Shaping a nanobody to the helices and strands of a SLAP domain

The surface covered by this nanobody joined two helices to a set of neighbouring strands and a loop, mixing aromatic and aliphatic side chains with charged and polar ones. It belonged to a SLAP domain-containing protein from Gracilibacillus. Every structure and binding outcome described here came from computation rather than experiment.

Target sequence: MQQLIFTEAWDRTISSQDRQRLETLFQQTKDTAHHDLSFTIVRIAVNHHNHLLVTVLIHNTSNQTIDLTCETIHLLSNKQFLSKLSITDPRLRLPTNTSMPWTFIFTDVTQPAEIDSSSMEMVTQA

Starting nanobody: QVQLVESGGGLVQPGGSLRLSCAASGFTFSDYYMAWFRQAPGKEREGVSWLYWFDGYTTYVDSVKDRFTISRHNANNTVYLQMNMLKPEDTAIYYCAAGSYFDLKYTASKVDYWGQGTQVTVSS

Predicted structure:
């Protein structure tokens, strides 16, 4: 059975309203994933350094632990490559049948405030 | 309706510390980032520190990095700014702020709510 988990930092800092939003999104998306690893975009923001912040719900619907440090994350806009990340954070290791929120920070996106979030996708390989 | 009330300002010697508090009322809307801004005499108001709703993510301007820490205590809906190693250049009125963000077409650096400010004076 798919479970929603939070890192300690997320669990300590998330508001009750945002927790409810993530729970609702989790229930809506846990059974519709077609791949063992998938990403649901939750929110996009830009910080004061003009870096793109992309909050997702990561779904591992497989029978295996997935270690995202072995993956390259690609961010697409309108099906076009926008940026990529190589993961080094050891907390991005998801047990079987587990979903988890995470925010990825992209520092190399030009004019991030002009990107249409409705066209965005996150995948493990382009 | 969000209301923000700052406290904790005062006079302190260089090298000293102060902790500012921002009590939020009517704050039930999770789409806000929280921030501290400051305005020195004769200068424009500038951002100092930001606290985002996710994963405890915080950012700072370079001039206060490693000296100031922004934090939030959810049980009493209060945001803090711990200011250490204070310098005369930190003298300003400090404002608590809340701003909204969503996706990129609605993400703004604008502040939706301001507190009334609390004076911090760093002098010998």
């Amino acid at each position: 059975m798919q479970q929603l988990i939070f890192t300690e930092a997320w669990d300590r800092t998330i508001s009750s309203q945002d927790r409810q939003r993530l729970e609702t999104l989790f229930q809506q998306t846990k059974d519709t994933a077609h791949h063992d690893l998938s990403f649901t975009i939750v929110r996009i923001a830009v910080n004061h350094h003009n870096h793109l912040l992309v909050t997702v719900l990561i779904h591992n619907t497989s029978n295996q632990t997935i270690d995202l440090t072995c993956e390259t994350i690609h961010l697409l806009s309108n099906k076009q490559f926008l940026s990529k990340l190589s993961i080094t954070d050891p907390r991005l290791r998801l047990p079987t049948n587990t979903s988890m929120p995470w925010t990825f920070i992209f520092t190399d996106v030009t004019q991030p405030a002009e990107i249409d979030s409705s066209s965005m996708e996150m995948v493990t390989q382009a | 309706q969000v209301q923000l009330v700052e406290s904790g300002g005062g006079l302190v010697q260089p090298g000293g510390s102060l902790r500012l508090s921002c009590a939020a009322s009517g704050f039930t809307f999770s789409d806000y980032y929280m921030a501290w801004f400051r305005q020195a005499p004769g200068k424009e108001r500038e951002g100092v520190s930001w606290l985002y709703w996710f994963d405890g993510y915080t950012t700072y301007v370079d001039s206060v990095k490693d000296r100031f820490t922004i934090s939030r205590h959810n049980a009493n809906n209060t945001v803090y700014l711990q200011m250490n190693m204070l310098k005369p250049e930190d003298t300003a009125i400090y404002y608590c702020a809340a701003g909204s963000y969503f996706d990129l077409k609605y993400t703004a650096s604008k502040v939706d709510y301001w507190g009334q400010g609390t004076q911090v004076t760093v002098s010998s």

Residues are numbered sequentially along each chain, without an antibody numbering scheme. Each trial mutated the baseline, the best design up to that point, and was compared with it.

In the first trial, with Asp55Pro/Phe102Ser/Asp103Ser in the binder, the complex was predicted to be more stable. In CDR2, Asp55 had touched target Trp10 and formed a salt bridge with Arg91; proline gave up the bridge but packed against target Ala9, Trp10 and Thr13. In CDR3, position 102 lost its backbone hydrogen bond to target Ile44, and neither serine made lasting contact. Broader packing may have outweighed the losses, although no mutation could be credited alone. This variant became the baseline.

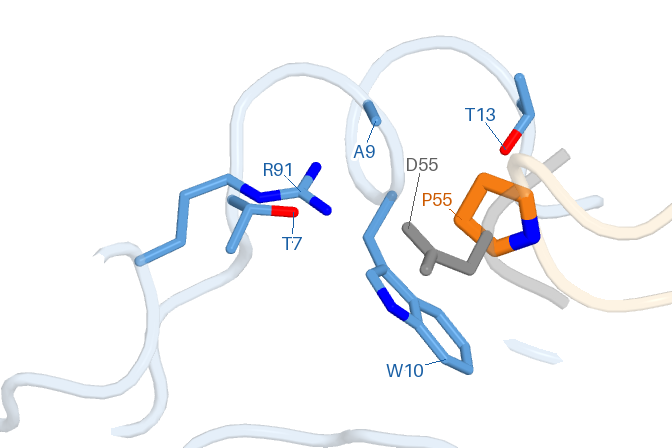
Asp55Pro near target Ala9, Trp10, Thr13 and Arg91, with the old side chain gray, the new one orange and target residues blue. These views use one predicted model apiece and draw its polar contacts as dashes; the description keeps to bonds found in a majority of the models.

The Ser30Phe/Pro55Glu/Lys105Gly variant was predicted to bind much more strongly. In CDR1, Ser30 had rested on target Asp18, whereas phenylalanine lay against Arg21, Val42 and Arg43, a plausible fit because arginine stems offer a ring nonpolar surface. Glu55 lost the packing on target Thr13 but added a hydrogen bond to Trp10, and Gly105 gave up lysine's contact with target Ala113. Elsewhere, binder Asp31 gained a salt bridge to target Arg43, and binder Tyr52 reached target Ala45 and the Val46 backbone. All three mutations were carried forward.

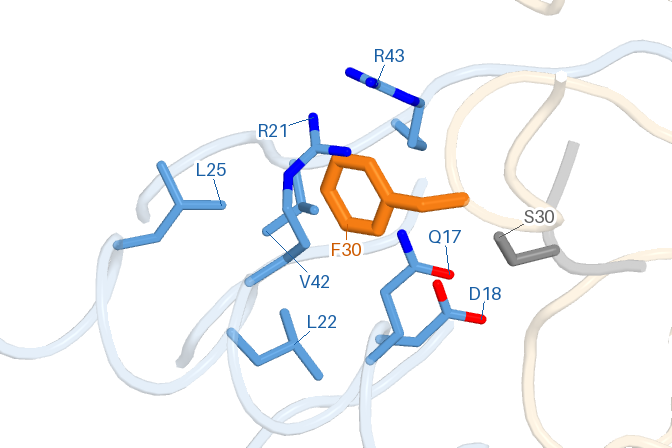
Ser30Phe beside target Asp18, Arg21, Val42 and Arg43.

Trp53Ile in the binder greatly weakened predicted binding. This CDR2 tryptophan had spanned target Trp10, Leu22, Val42, Arg43 and Thr55, while isoleucine held no persistent contact. Binder Phe54 also left target Leu53 and Thr103, and the binder's Asp31 lost its bridge to target Arg43. Hydrophobicity alone was apparently insufficient where a broad ring had linked helices and strands.

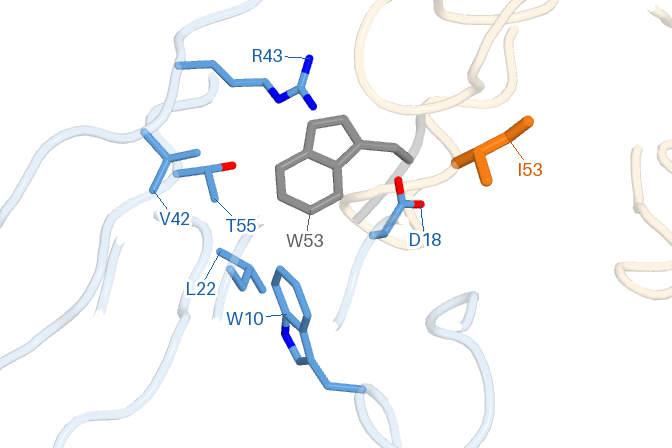
Trp53Ile among target Trp10, Leu22, Val42, Arg43 and Thr55.

Once the binder acquired Phe54Val/Leu104Ile/Tyr106Trp, the modelled complex was far less stable. Val54 retained target Trp10 but no longer reached Leu53 or Thr103. In CDR3, Ile104 kept target Val46 and Ala113 but lost Ile44 and Ala45, while Trp106 added a hydrogen bond to the target's Asn47 backbone. The reduced packing at 54 and 104 was a plausible cause.

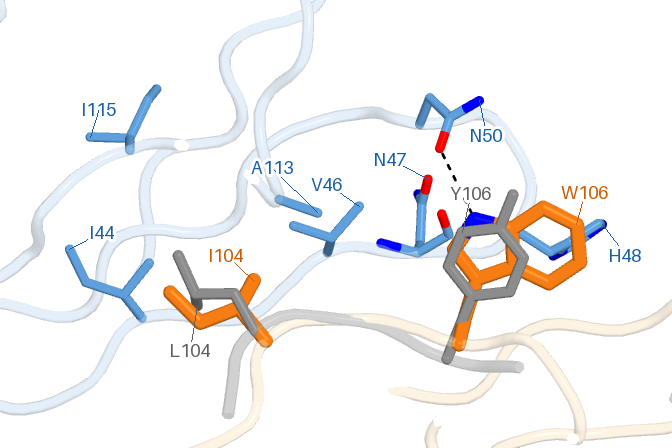
Leu104Ile and Tyr106Trp near target Ile44, Val46, Asn47, His48 and Ala113.

The Phe29Val variant was expected to bind much less strongly. Both side chains only grazed the target near Asp18, so direct contacts did not explain the result. However, binder Phe30 lost its packing and Asp31 its salt bridge with target Arg43, and binder Trp53 left target Trp10. Phe29 probably supported CDR1 from within, positioning its neighbours.

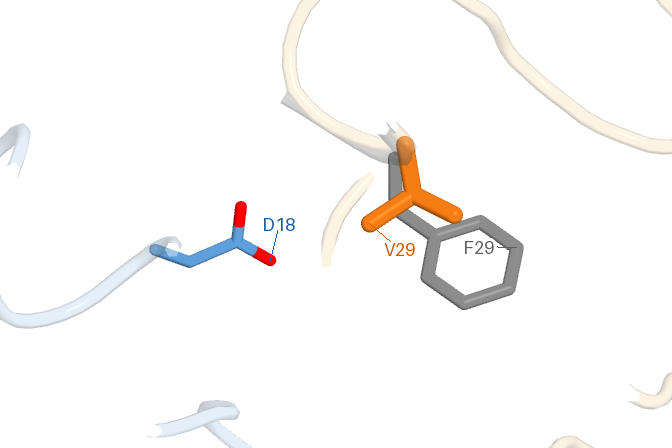
Phe29Val near target Asp18.

Thr28Ile/Phe54Trp/Tyr106Arg sharply reduced computed binding. Binder Thr28 had touched target Gln17, Phe54 had fitted among target Trp10, Leu53 and Thr103, and Tyr106 had lain along target Val46 to His48 while hydrogen bonding to Asn50. No reliable binding arrangement emerged for the variant, so its new contacts could not be assessed.

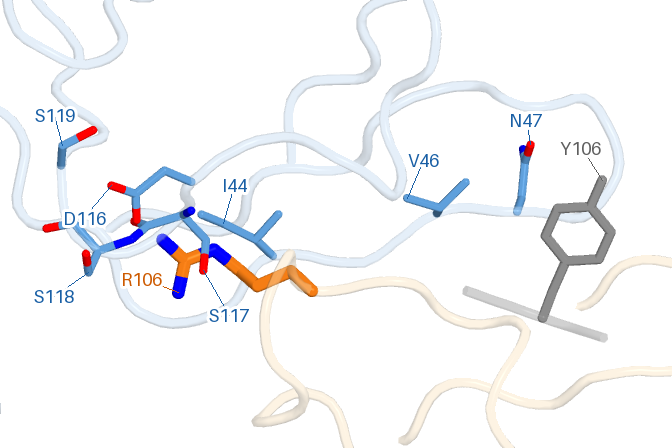
Tyr106Arg, overlaid on the earlier design's pose, near target Ile44, Val46 and Asn47.

With Phe30Ser/Leu104Gly/Tyr106Phe, the complex was predicted to be far less stable. Ser30 kept only a backbone hydrogen bond to target Arg43, and Gly104 lost leucine's packing along target Ile44 to Val46. Phe106, lacking a hydroxyl, lost the hydrogen bond to target Asn50. Each mutation removed interactions, so all may have contributed.

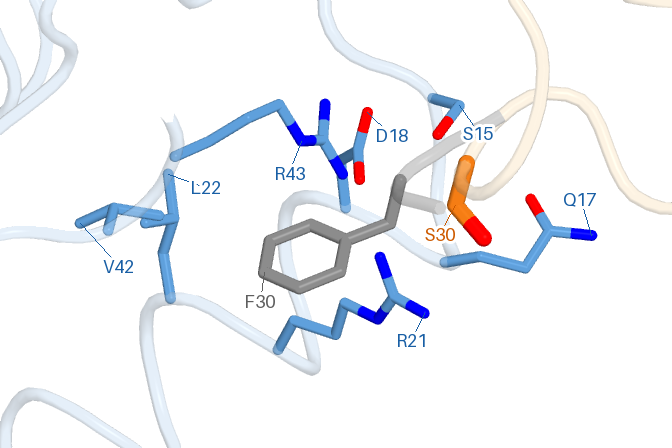
Phe30Ser beside target Asp18, Arg21, Val42 and Arg43.

The Phe30Leu/Gly56Ser/Tyr106Ile variant probably bound much less strongly, according to the prediction. Leu30 touched target Asp18 and Arg21 but missed Val42 and Arg43. Ser56 lost the backbone hydrogen bond that glycine had made to target Thr13, and Ile106 lost target Val46 and Asn50. The aliphatic side chains seemed to lack the reach of the rings they replaced.

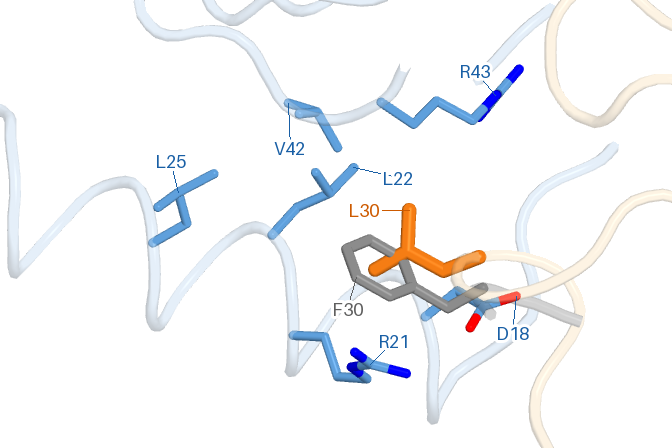
Phe30Leu near target Asp18, Arg21, Val42 and Arg43.

Phe54Trp/Gly56Arg/Tyr106Val in the binder greatly weakened modelled binding and left its placement uncertain. Larger residues at 54 and 56 may have crowded CDR2 where it had met target Trp10 and Thr13. Valine also lacked the polar group with which Tyr106 had engaged target Asn50.

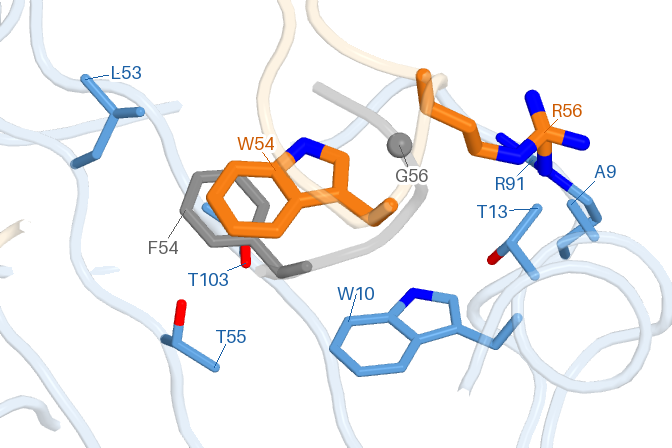
Phe54Trp and Gly56Arg near target Trp10, Thr13, Leu53 and Thr103.

Given Phe29Arg/Phe30Glu/Leu104Ile, the complex was expected to be much less stable. The binder shifted, and Arg29 only brushed target Ser15. Glu30 hydrogen bonded to that serine but lost phenylalanine's packing on target Arg21, Val42 and Arg43 and sat near Asp18, a likely source of repulsion. Ile104 slipped off the target strand, and binder Asp31 lost both salt bridges, to target Arg21 and Arg43.

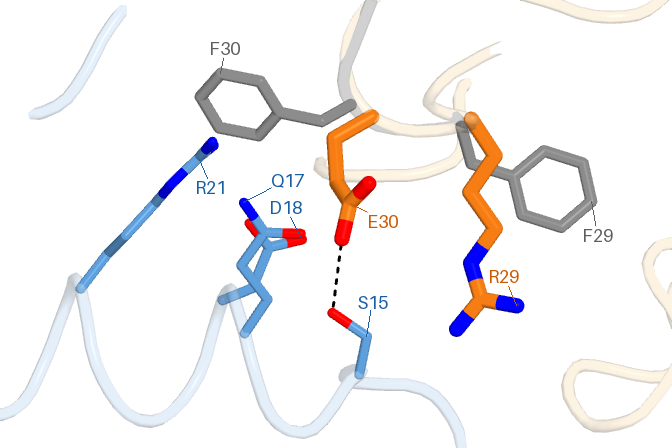
Phe30Glu and Phe29Arg near target Ser15, Asp18 and Arg21, with the old binder overlaid on the new pose.

The Tyr106Trp variant was predicted to bind more strongly. Tryptophan gave up packing on target Val46 and Asn50, but stayed against Asn47 and His48, kept the hydrogen bond to Asn50 and added one to the Asn47 backbone. An aromatic ring bearing a hydrogen bond donor seemed to suit this polar patch. The same mutation had appeared in the fourth trial, where Phe54Val and Leu104Ile presumably masked its benefit. This variant became the baseline.

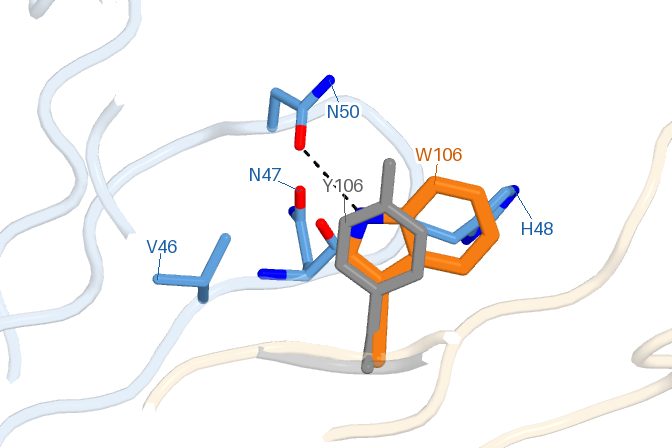
Tyr106Trp beside target Val46, Asn47, His48 and Asn50.

Phe54Tyr/Gly105Trp/Trp106Thr strongly reduced predicted binding, and no dependable complex was obtained. The mutations added a hydroxyl to the ring between target Trp10 and Leu53, put bulk where glycine had skimmed target Val46 and Ala113, and removed the indole from target Asn47 and His48. Their separate effects remained unknown.

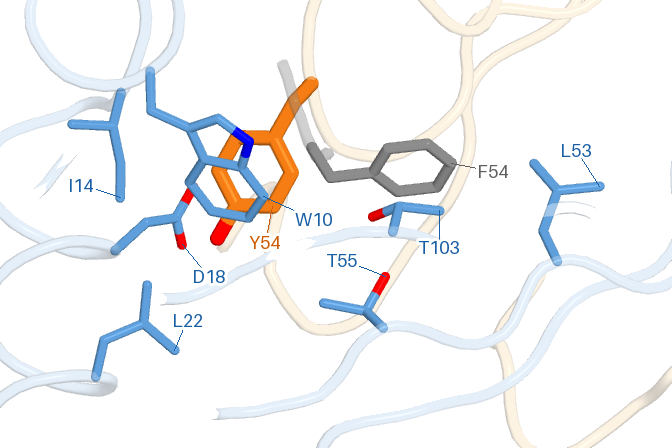
Phe54Tyr among target Trp10, Leu53, Thr55 and Thr103.

With Tyr52Arg in the binder, the computed complex was far less stable. This CDR2 tyrosine had packed against target Ala45, Asn47 and Leu53 and hydrogen bonded to the Val46 backbone. Arginine alone was enough to leave the binder without a credible position, suggesting that a flexible, charged side chain could not replace the ring on this partly nonpolar site.

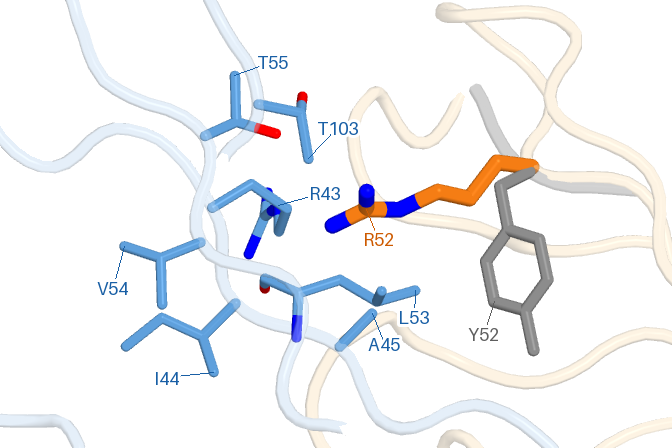
Tyr52Arg, overlaid on the earlier design's pose, near target Arg43, Ala45 and Leu53.

The Phe30Ser/Glu55Asp/Gly105Ile variant was expected to bind much less strongly, and its orientation was unresolved. Serine removed the ring from target Arg21, Val42 and Arg43. The shorter aspartate may have missed Glu55's hydrogen bonds to target Trp10 and the Thr103 backbone, while isoleucine may have constrained CDR3.

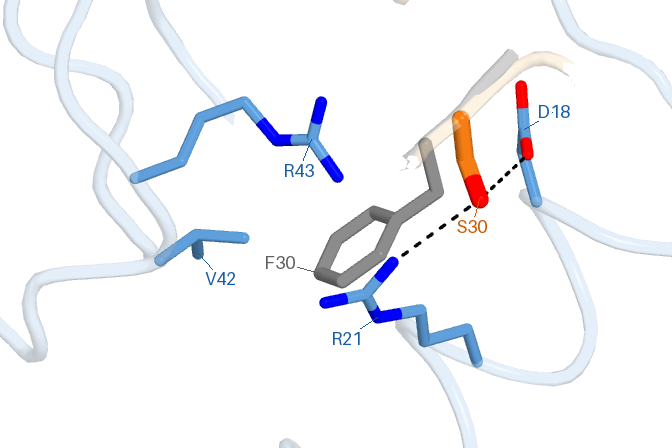
Phe30Ser near target Asp18, Arg21, Val42 and Arg43.

Phe27Tyr/Trp50His/Trp53Tyr greatly weakened predicted binding, again without a trustworthy placement. Binder Phe27 had scarcely met target Gln17, Trp50 had rested on target His48, and Trp53 had bridged helices and strands. Shrinking Trp53 was a reasonable suspect, given the isoleucine result, but was not isolated here.

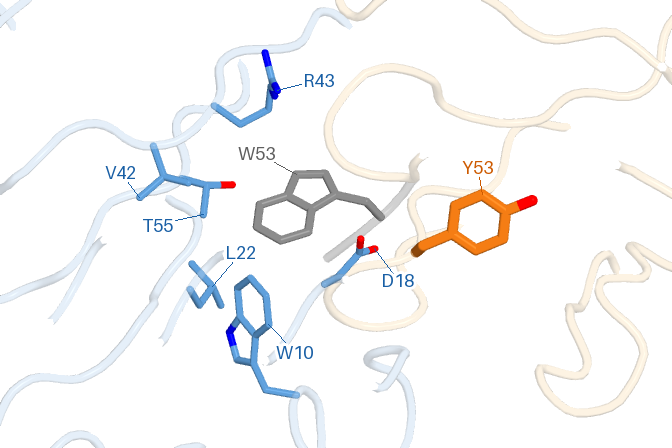
Trp53Tyr, overlaid on the earlier design's pose, among target Trp10, Leu22, Val42 and Arg43.

After Phe30Ser/Gly56Glu/Tyr57Thr, the modelled complex was much less stable and its geometry uncertain. Besides removing the Phe30 ring, the mutations replaced the glycine beside target Thr13 and shortened Tyr57, which had hydrogen bonded to target Asn47 and covered Leu53 and Ile105. Threonine was probably too short to do both.

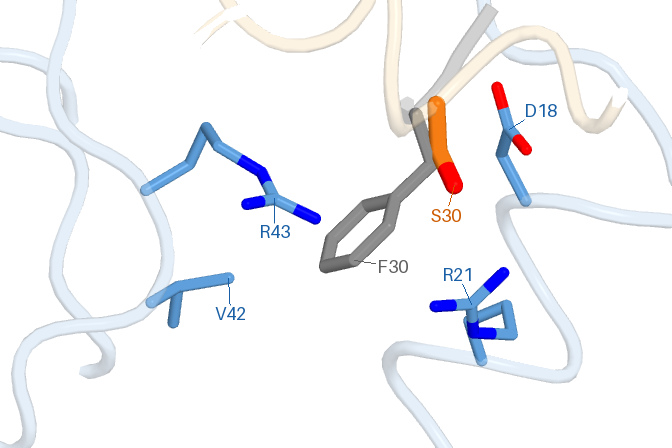
Phe30Ser, overlaid on the earlier design's pose, near target Asp18, Arg21, Val42 and Arg43.

The Gly105Ala variant was predicted to bind less strongly. Glycine had only brushed target Val46 and Ala113, and alanine made no lasting contact, so contacts explained little. Glycine may have permitted a backbone conformation that seated binder Leu104 and Trp106, consistent with the poorer predictions for variants carrying larger residues here.

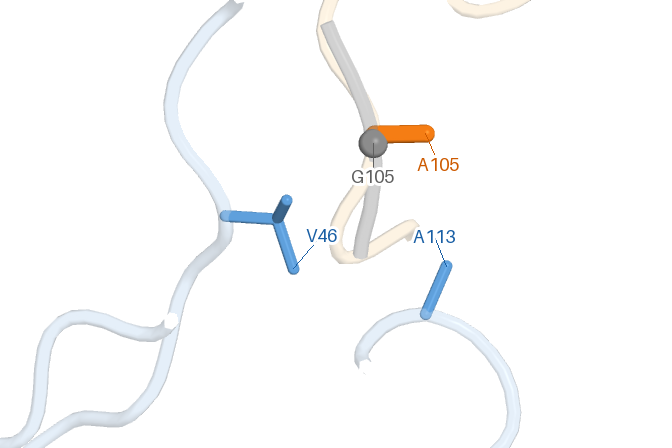
Gly105Ala near target Val46 and Ala113.

The best design was therefore that of the eleventh trial, carrying Ser30Phe/Asp55Glu/Phe102Ser/Asp103Ser/Lys105Gly/Tyr106Trp relative to the start. It was predicted to bind far more strongly than the starting nanobody, with a confidently modelled interface.

Final nanobody: QVQLVESGGGLVQPGGSLRLSCAASGFTFFDYYMAWFRQAPGKEREGVSWLYWFEGYTTYVDSVKDRFTISRHNANNTVYLQMNMLKPEDTAIYYCAAGSYSSLGWTASKVDYWGQGTQVTVSS

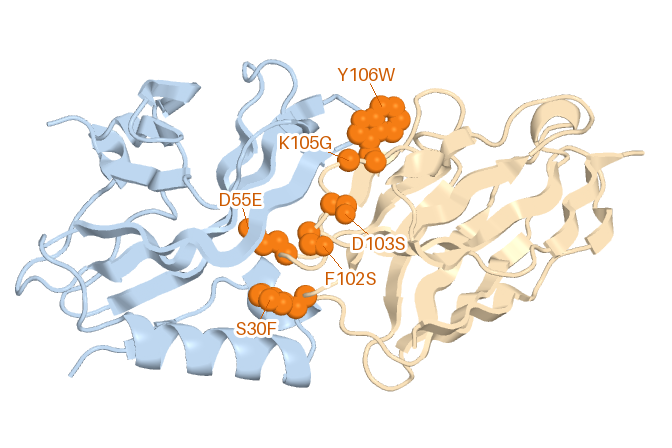
The final complex, with the target pale blue, the binder pale orange and side chains differing from the start as orange spheres.

The predictions favored a binder that covered this target with aromatic rings and secured them with polar contacts. Single mutations gave the clearest support for Trp53 between the target's helices and strands, Tyr52 over target Ala45 and Leu53, Trp106 at target Asn47 and Asn50, and Phe29 and Gly105 as probable supports for their loops.

Combined mutations and modelled contacts pointed more tentatively to Phe30 against target Arg21, Val42 and Arg43, with Asp31 pairing with both arginines. They also favored Phe54 and Glu55 at target Trp10, Gly56 beside target Thr13, Tyr57 over target Leu53, and Leu104 along target Ile44 to Val46. The predictions argued against shrinking the contact rings or Phe29, placing positive charge at binder position 52 or an acid at 30 near target Asp18, and adding side chains at binder positions 56 and 105.